The target is a macro domain-containing protein from Euryarchaeota.

Target sequence: MSEIVNTDLLGVQRGVIVHQVNCRGAMGRGLALSIRKKWPVVYSEYRKLFSSGELILGEIQMVQVGPELYVCNLAGQDRWGTDSPKTDLGAYSLAWPIVSLEAENLGLPVYAPWMFGCGLAGGDWSIVQPMIEALCPEVIWARRDSGHTWERHENYRGF

Starting minibinder sequence: MVYYSRLWRKVREKFSEEELKELKEFLQKAGIGAALVVKALKEAKKKGKSSRRKRRRLRRKVREYKEKAQYPKEILKILLEEKK

Co-folded model of the target and the binder:
């Protein structure tokens, strides 16, 4: 089982911070909005891919935000909304091995939010957790015991 | 502030669309298969009705799929040639 740490994901100072994005150019809610506010360059790079038509489901974008700190935009859903599940497990099969490879090449740990892709994007954690752990065994799940809030749920609405 | 790489762009430049489709389908089957077997094992244990033989068989399948789930990373290393 992969490591779980009781920490604020946005407080990580060394590593690759992975979060799920949609393919429609929105980082307007939840964790994505918090990332956008803390590191505006993450949003501007994501928008460049969207505007150029290169924001492709199952691909990742690594954005350096510090000397040994990267934010990874993982395109794990095409659209946003709560009317049906949006998390795409096929996309995870393509993207998560790349996360693992990029982090290995950088010599950096991988951090991701607990319940990745399972909030409003509708993923099933009983499937998502073991799948990601098989594809990226070094993943460290960031979970705050006092912070199991609707904020993490809203990360997956996509705008 | 520094950014960014997209490894699939490099892979796409080396292969036809048909080859990429086949590669992606292979990678998806490997990843999804492991997750489904692990879920089935967890559900069987939760219900408490699985025989010891069934649980042992499922654990073996989980191990096999976890090993196969490492293939996507190994394949990408080979295809990119630029890894150290």
């Amino acid at each position: 089982m992969s490591e779980i740490v009781n920490t604020d994901l946005l407080g990580v100072q060394r590593g690759v911070i992975v979060h799920q994005v949609n393919c429609r150019g929105a980082m307007g809610r939840g964790l994505a909005l918090s990332i956008r506010k803390k590191w505006p360059v993450v949003y501007s790079e994501y928008r460049k891919l969207f505007s150029s038509g290169e924001l492709i489901l199952g691909e990742i974008q690594m954005v350096q935000v510090g000397p040994e700190l990267y934010v990874c935009n993982l395109a794990g859903q095409d659209r946003w909304g709560t009317d049906s599940p949006k998390t795409d497990l096929g996309a995870y099969s393509l993207a998560w091995p790349i996360v693992s490879l990029e982090a290995e090449n950088l010599g950096l740990p991988v951090y991701a939010p607990w319940m990745f892709g399972c909030g409003l994007a509708g993923g099933d954690w009983s499937i998502v957790q073991p799948m990601i752990e098989a594809l990226c065994p070094e993943v460290i799940w960031a979970r705050r015991d006092s912070g199991h809030t609707w904020e993490r749920h809203e990360n997956y609405r996509g705008f | 502030m520094v950014y960014y790489s997209r490894l699939w762009r490099k892979v796409r430049e080396k292969f036809s669309e048909e080859e990429l489709k086949e590669l992606k389908e292979f990678l998806q089957k490997a990843g999804i298969g492991a997750a489904l077997v692990v879920k089935a094992l967890k559900e069987a244990k939760k219900k408490g009705k699985s025989s010891r033989r069934k649980r042992r068989r499922l654990r073996r399948k989980v191990r096999e799929y976890k090993e196969k789930a490492q293939y996507p990373k190994e394949i990408l290393k080979i295809l990119l040639e630029e890894k150290k």

All structures and binding outcomes here are computational predictions, and none has been measured.

## Step 1: L76W

What happens when L76, in the binder's third helix, becomes a bulky tryptophan? The starting design, our first template, has no reliable placement on the target, so the leucine has no assignable partners.

The change is predicted to be harmful and is dropped. The variant cannot be placed either, leaving no contacts to explain the result.

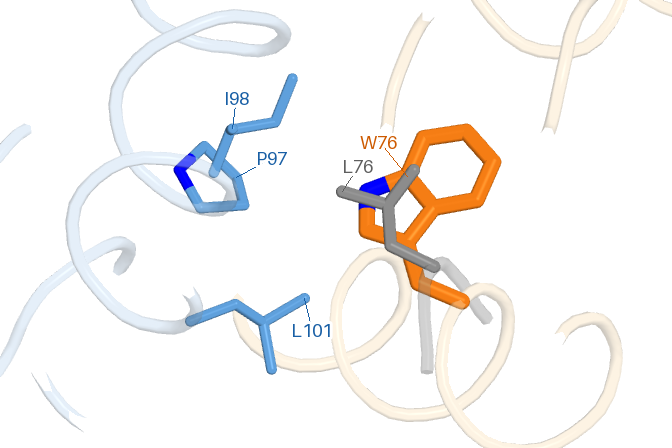
L76W near target P97, I98 and L101, with the old side chain gray, the new one orange and the target's residues blue. Dashes in these pictures mark polar contacts in a single prediction; a bond that most other predictions lack is treated as absent in the text.

## Step 2: R12N

Does the binder's first helix benefit from trading the long, positive R12, whose partners are unknown, for a short, neutral asparagine?

R12N underperforms in silico, so arginine stays. Its charge or reach may matter, but neither design docks reliably enough to tell.

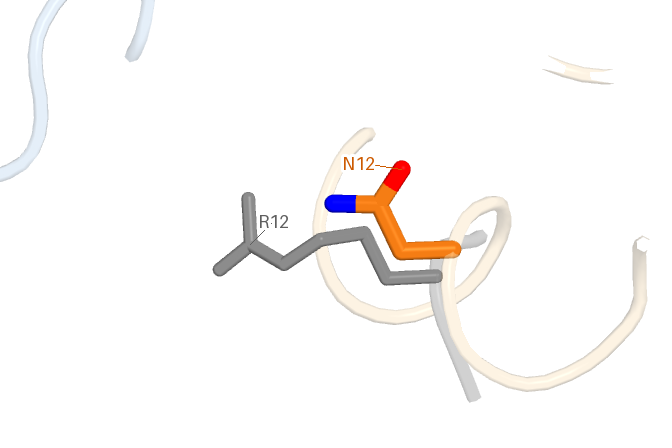
R12N, with the old binder laid onto the new pose and no target residue close enough to be drawn.

## Step 3: L7Y

Binder L7, in the same helix, also lacks defined contacts. What does an aromatic tyrosine do here?

L7Y is predicted to be harmless but brings no gain, and the template keeps leucine. The binding mode remains unresolved.

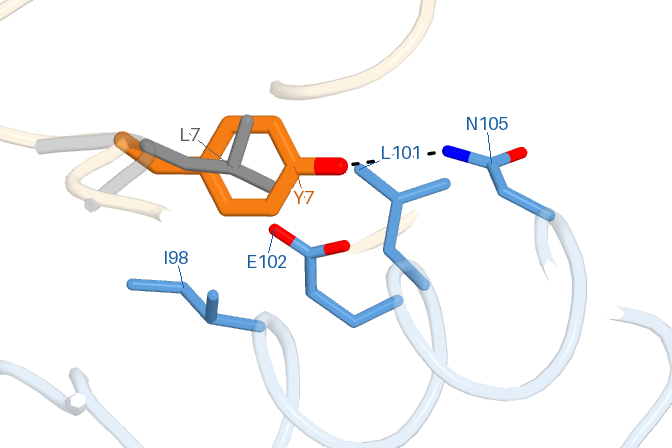
L7Y beside target I98, L101, E102 and N105.

## Step 4: M1F

Would a rigid phenylalanine serve better than the flexible M1, which begins the binder's opening loop and has no established partner?

M1F is computed to be about neutral and is not adopted. Exchanging these hydrophobic side chains leaves the binder's placement uncertain.

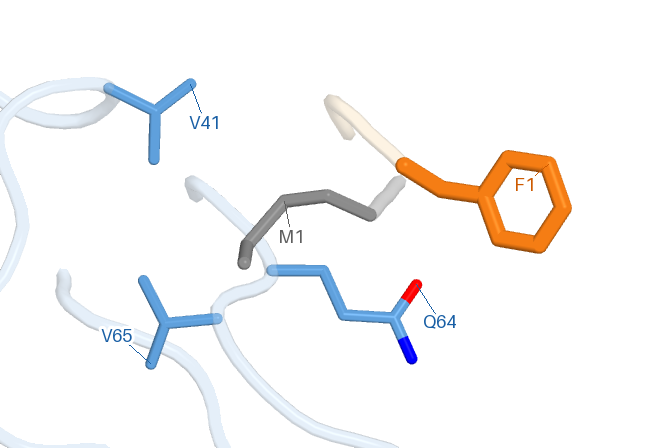
M1F beside target V41, Q64 and V65.

## Step 5: W8K

Binder W8 puts a large ring system on the first helix, with no contacts that can be trusted. How does a positively charged lysine compare?

Lysine is computed to be unfavorable, and the template stands. With the complex still undefined, the cause is unclear.

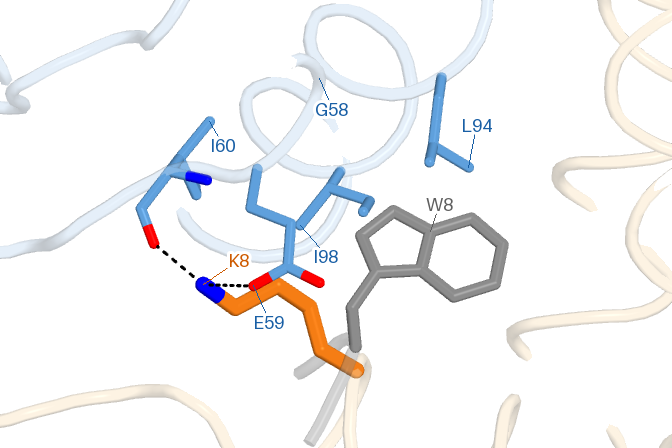
W8K among target G58, E59, I60, L94 and I98.

## Step 6: K73H

What if K73, in the binder's third helix and likewise without known partners, becomes a shorter, mostly uncharged histidine?

This variant underperforms in silico, so lysine remains. No dependable structure emerges to show why.

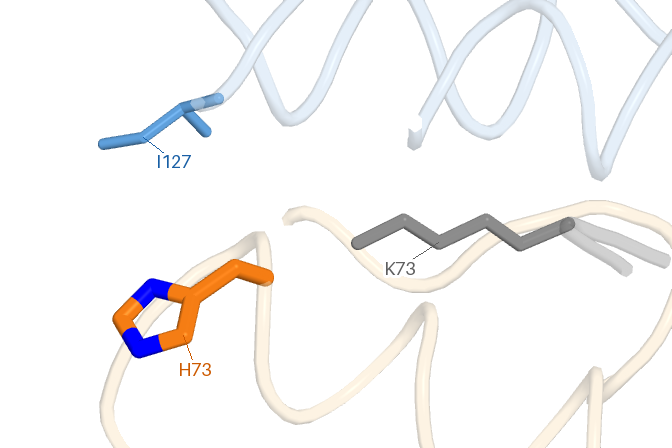
K73H near target I127, with the old binder laid onto the new pose.

## Step 7: W8Q

Back at binder W8, whose contacts remain undefined, what does the neutral amide of glutamine do?

W8Q is predicted to be helpful and becomes the template. The binder now takes up a well-defined position, with Q8 resting against target E59 and hydrogen bonding to the backbone of target I60. An amide can both donate and accept hydrogen bonds, so it probably suits this strand's backbone better than bulky tryptophan or charged lysine.

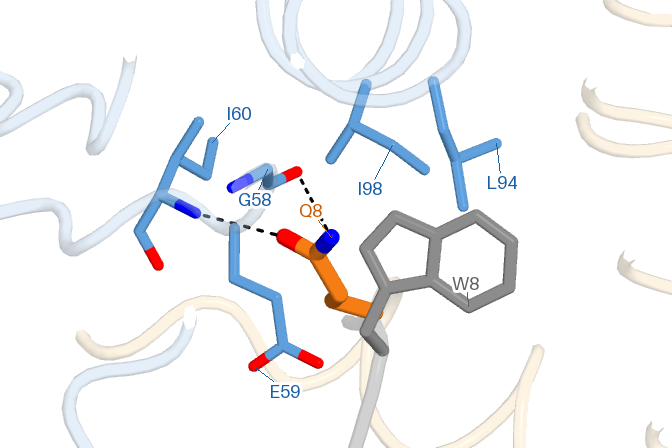
W8Q among target G58, E59, I60, L94 and I98.

## Step 8: V2N

In the binder's opening loop, V2 lies against target E45. Is a polar asparagine a better neighbor for that glutamate?

The change is computed to be strongly unfavorable and is discarded. The binder loses its defined placement. Valine may be covering the nonpolar stem of the glutamate, a job for which asparagine is poorly suited.

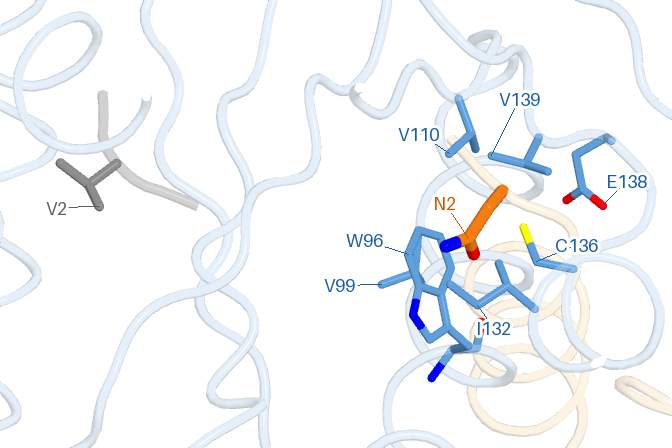
V2N, laid onto the earlier design's pose, with target W96, V99, I132, C136 and E138 among the residues drawn.

## Step 9: K66F

K66, in the binder's third helix, contacts the small, nonpolar A134 of the target. How does phenylalanine fare in its place?

K66F underperforms by a wide margin in silico, and lysine is retained. The variant has no trustworthy docking position. Perhaps a rigid ring cannot fit where a flexible chain can, even beside a hydrophobic partner.

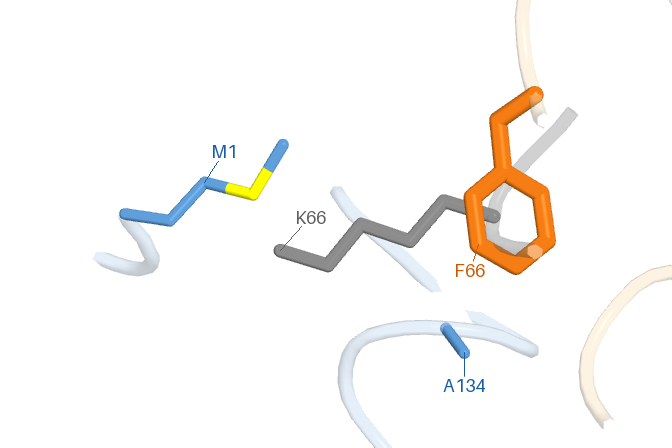
K66F, laid onto the earlier design's pose, with target M1 and A134.

## Step 10: Q8V

Binder Q8 touches target E59 and hydrogen bonds to the backbone of target I60. What follows if it becomes a compact, hydrophobic valine?

Q8V is predicted to be very harmful, so glutamine stays. The complex is again unresolved. Valine's side chain cannot form hydrogen bonds, and together with tryptophan and lysine it suggests that this site calls for a neutral polar group with enough reach.

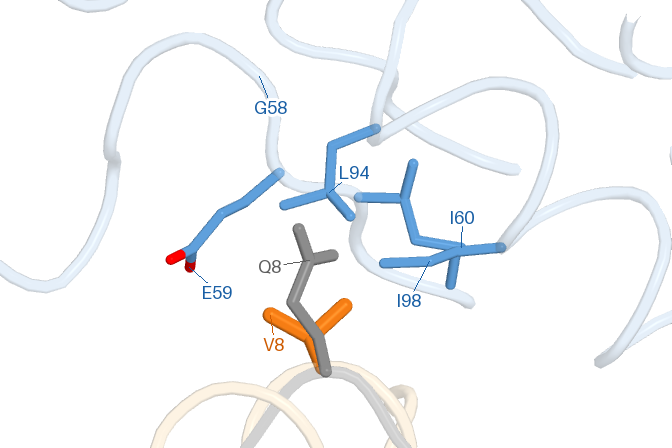
Q8V among target G58, E59, I60, L94 and I98.

## Step 11: L27F

From the binder's second helix, L27 nestles against target S93, P97 and L135. What comes of enlarging it to phenylalanine?

L27F outperforms the template in silico and is carried forward alongside W8Q. The ring keeps those partners and adds target L94, while binder K73 gains a hydrogen bond to the backbone of target L135. The broader side chain probably covers this largely nonpolar helical surface more fully.

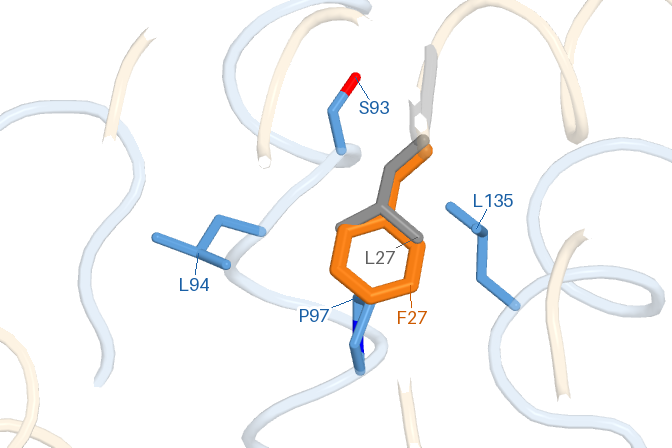
L27F beside target S93, L94, P97 and L135.

## Step 12: L7I

Binder L7 now leans on target L101 and E102. Does it matter if it becomes isoleucine, the same size but differently branched?

The swap is computed to be unfavorable, and leucine stays. I7 keeps both partners, reaches target I98 and hydrogen bonds through its backbone to target E102. Binder Q8 gains a similar bond and contacts with target I60 and I98. However, binder F27 leaves target P97 and L135, and binder K66 leaves target A134. The local gains seem to be outweighed by poorer seating of the other helices.

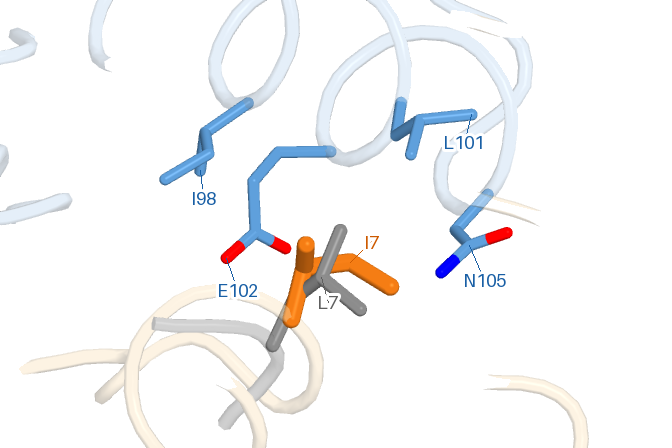
L7I beside target I98, L101, E102 and N105.

## Step 13: Q28F

Q28, in the binder's second helix, only grazes target G90, S93 and M131. What does another phenylalanine do, right beside binder F27?

Q28F is predicted to be helpful and joins the template. The ring settles against target L89, G90 and S93, plausibly because glycine leaves room for a flat group to approach the helix. Binder P72 gains contact with target P97, and binder K73 forms a salt bridge with target E104.

Binder F27 gives up target P97 and L135, and binder I32 loses target M131. F27 suffers the same loss with L7I, so that loss alone does not decide an outcome.

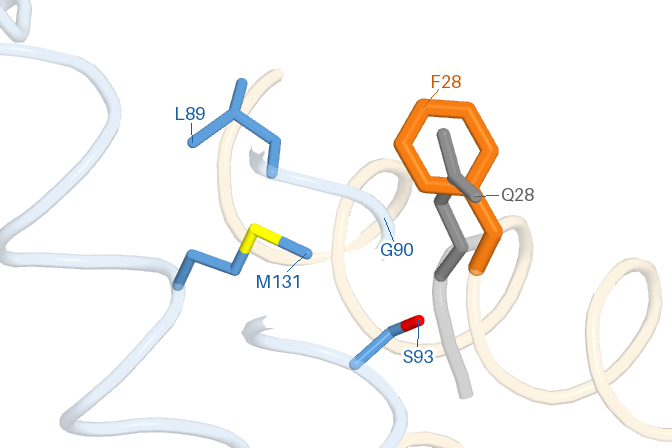
Q28F beside target L89, G90, S93 and M131.

## Step 14: Y3R

Y3, in the binder's opening loop, lies against target M62, pairs with it backbone to backbone and hydrogen bonds to target E102. Would a positive arginine do better near that acidic residue?

Arginine is computed to be highly unfavorable and is rejected. R3 merely brushes target M62, V63, Q64 and Y70, without tyrosine's hydrogen bonds. Binder Q70 also loses target P137, and new contacts from binder F27, A35 and L76 to target P97, I127 and L101, respectively, do not compensate. Tyrosine likely holds the loop against the target strand by combining a flat ring with a well-placed hydroxyl.

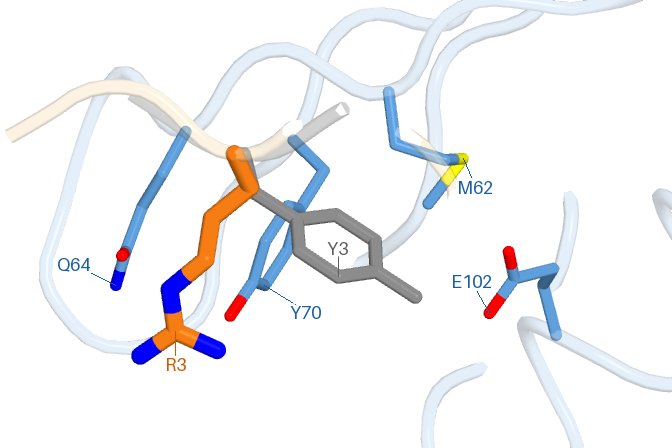
Y3R beside target M62, Q64, Y70 and E102.

## Step 15: G31V

G31, in the binder's second helix, makes only glancing contact with target M131 and L135. What happens when valine supplies a side chain facing these hydrophobic residues?

G31V underperforms severely in silico, and glycine is kept. Valine does engage both residues. Binder M1 also gains contact with target Q64, and binder R12 forms a salt bridge with target E54 and a hydrogen bond to its backbone. Yet binder L7 loses target I98, and binder Q70 loses target P137. The added bulk may shift a closely seated helix, though the contacts do not fully explain so large a setback.

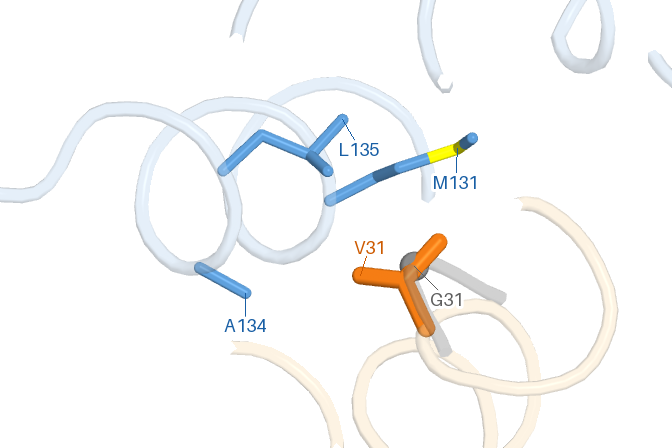
G31V beside target M131, A134 and L135.

## The resulting design

The best design carries W8Q, L27F and Q28F. It far outperforms the start in silico and has a confidently predicted interface.

Final sequence: MVYYSRLQRKVREKFSEEELKELKEFFFKAGIGAALVVKALKEAKKKGKSSRRKRRRLRRKVREYKEKAQYPKEILKILLEEKK

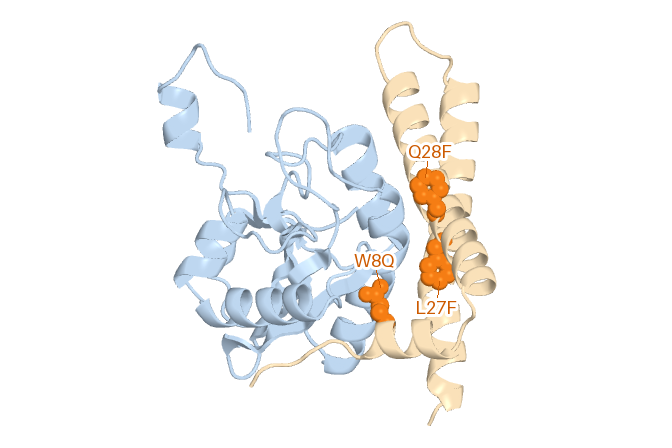
The whole final complex, with the target pale blue, the binder pale orange and the side chains that differ from the start as orange spheres.

Along the target strand from G58 to Q64, the predictions favor hydrogen bonding supported by close packing. Glutamine at binder position 8 bonds to the backbone of target G58 and I60, tyrosine at 3 links target M62 and E102, and valine at 2 covers nearby target E45.

On the target's helices, they favor aromatic rings at binder positions 27 and 28, against target L89, G90, S93 and L94, and leucine at 7, against target I98, L101 and E102. Positive side chains complement the surrounding acids in the model: binder R9 pairs with target E54, binder R12 with target E59, and binder K73 and K77 with target E104.

In the binder, the predictions argue against tryptophan, lysine or valine at 8, asparagine at 2, arginine at 3, isoleucine at 7, valine in place of G31 and phenylalanine in place of K66. Extra hydrophobic bulk appears to pay only where it fits without unsettling the rest of the interface.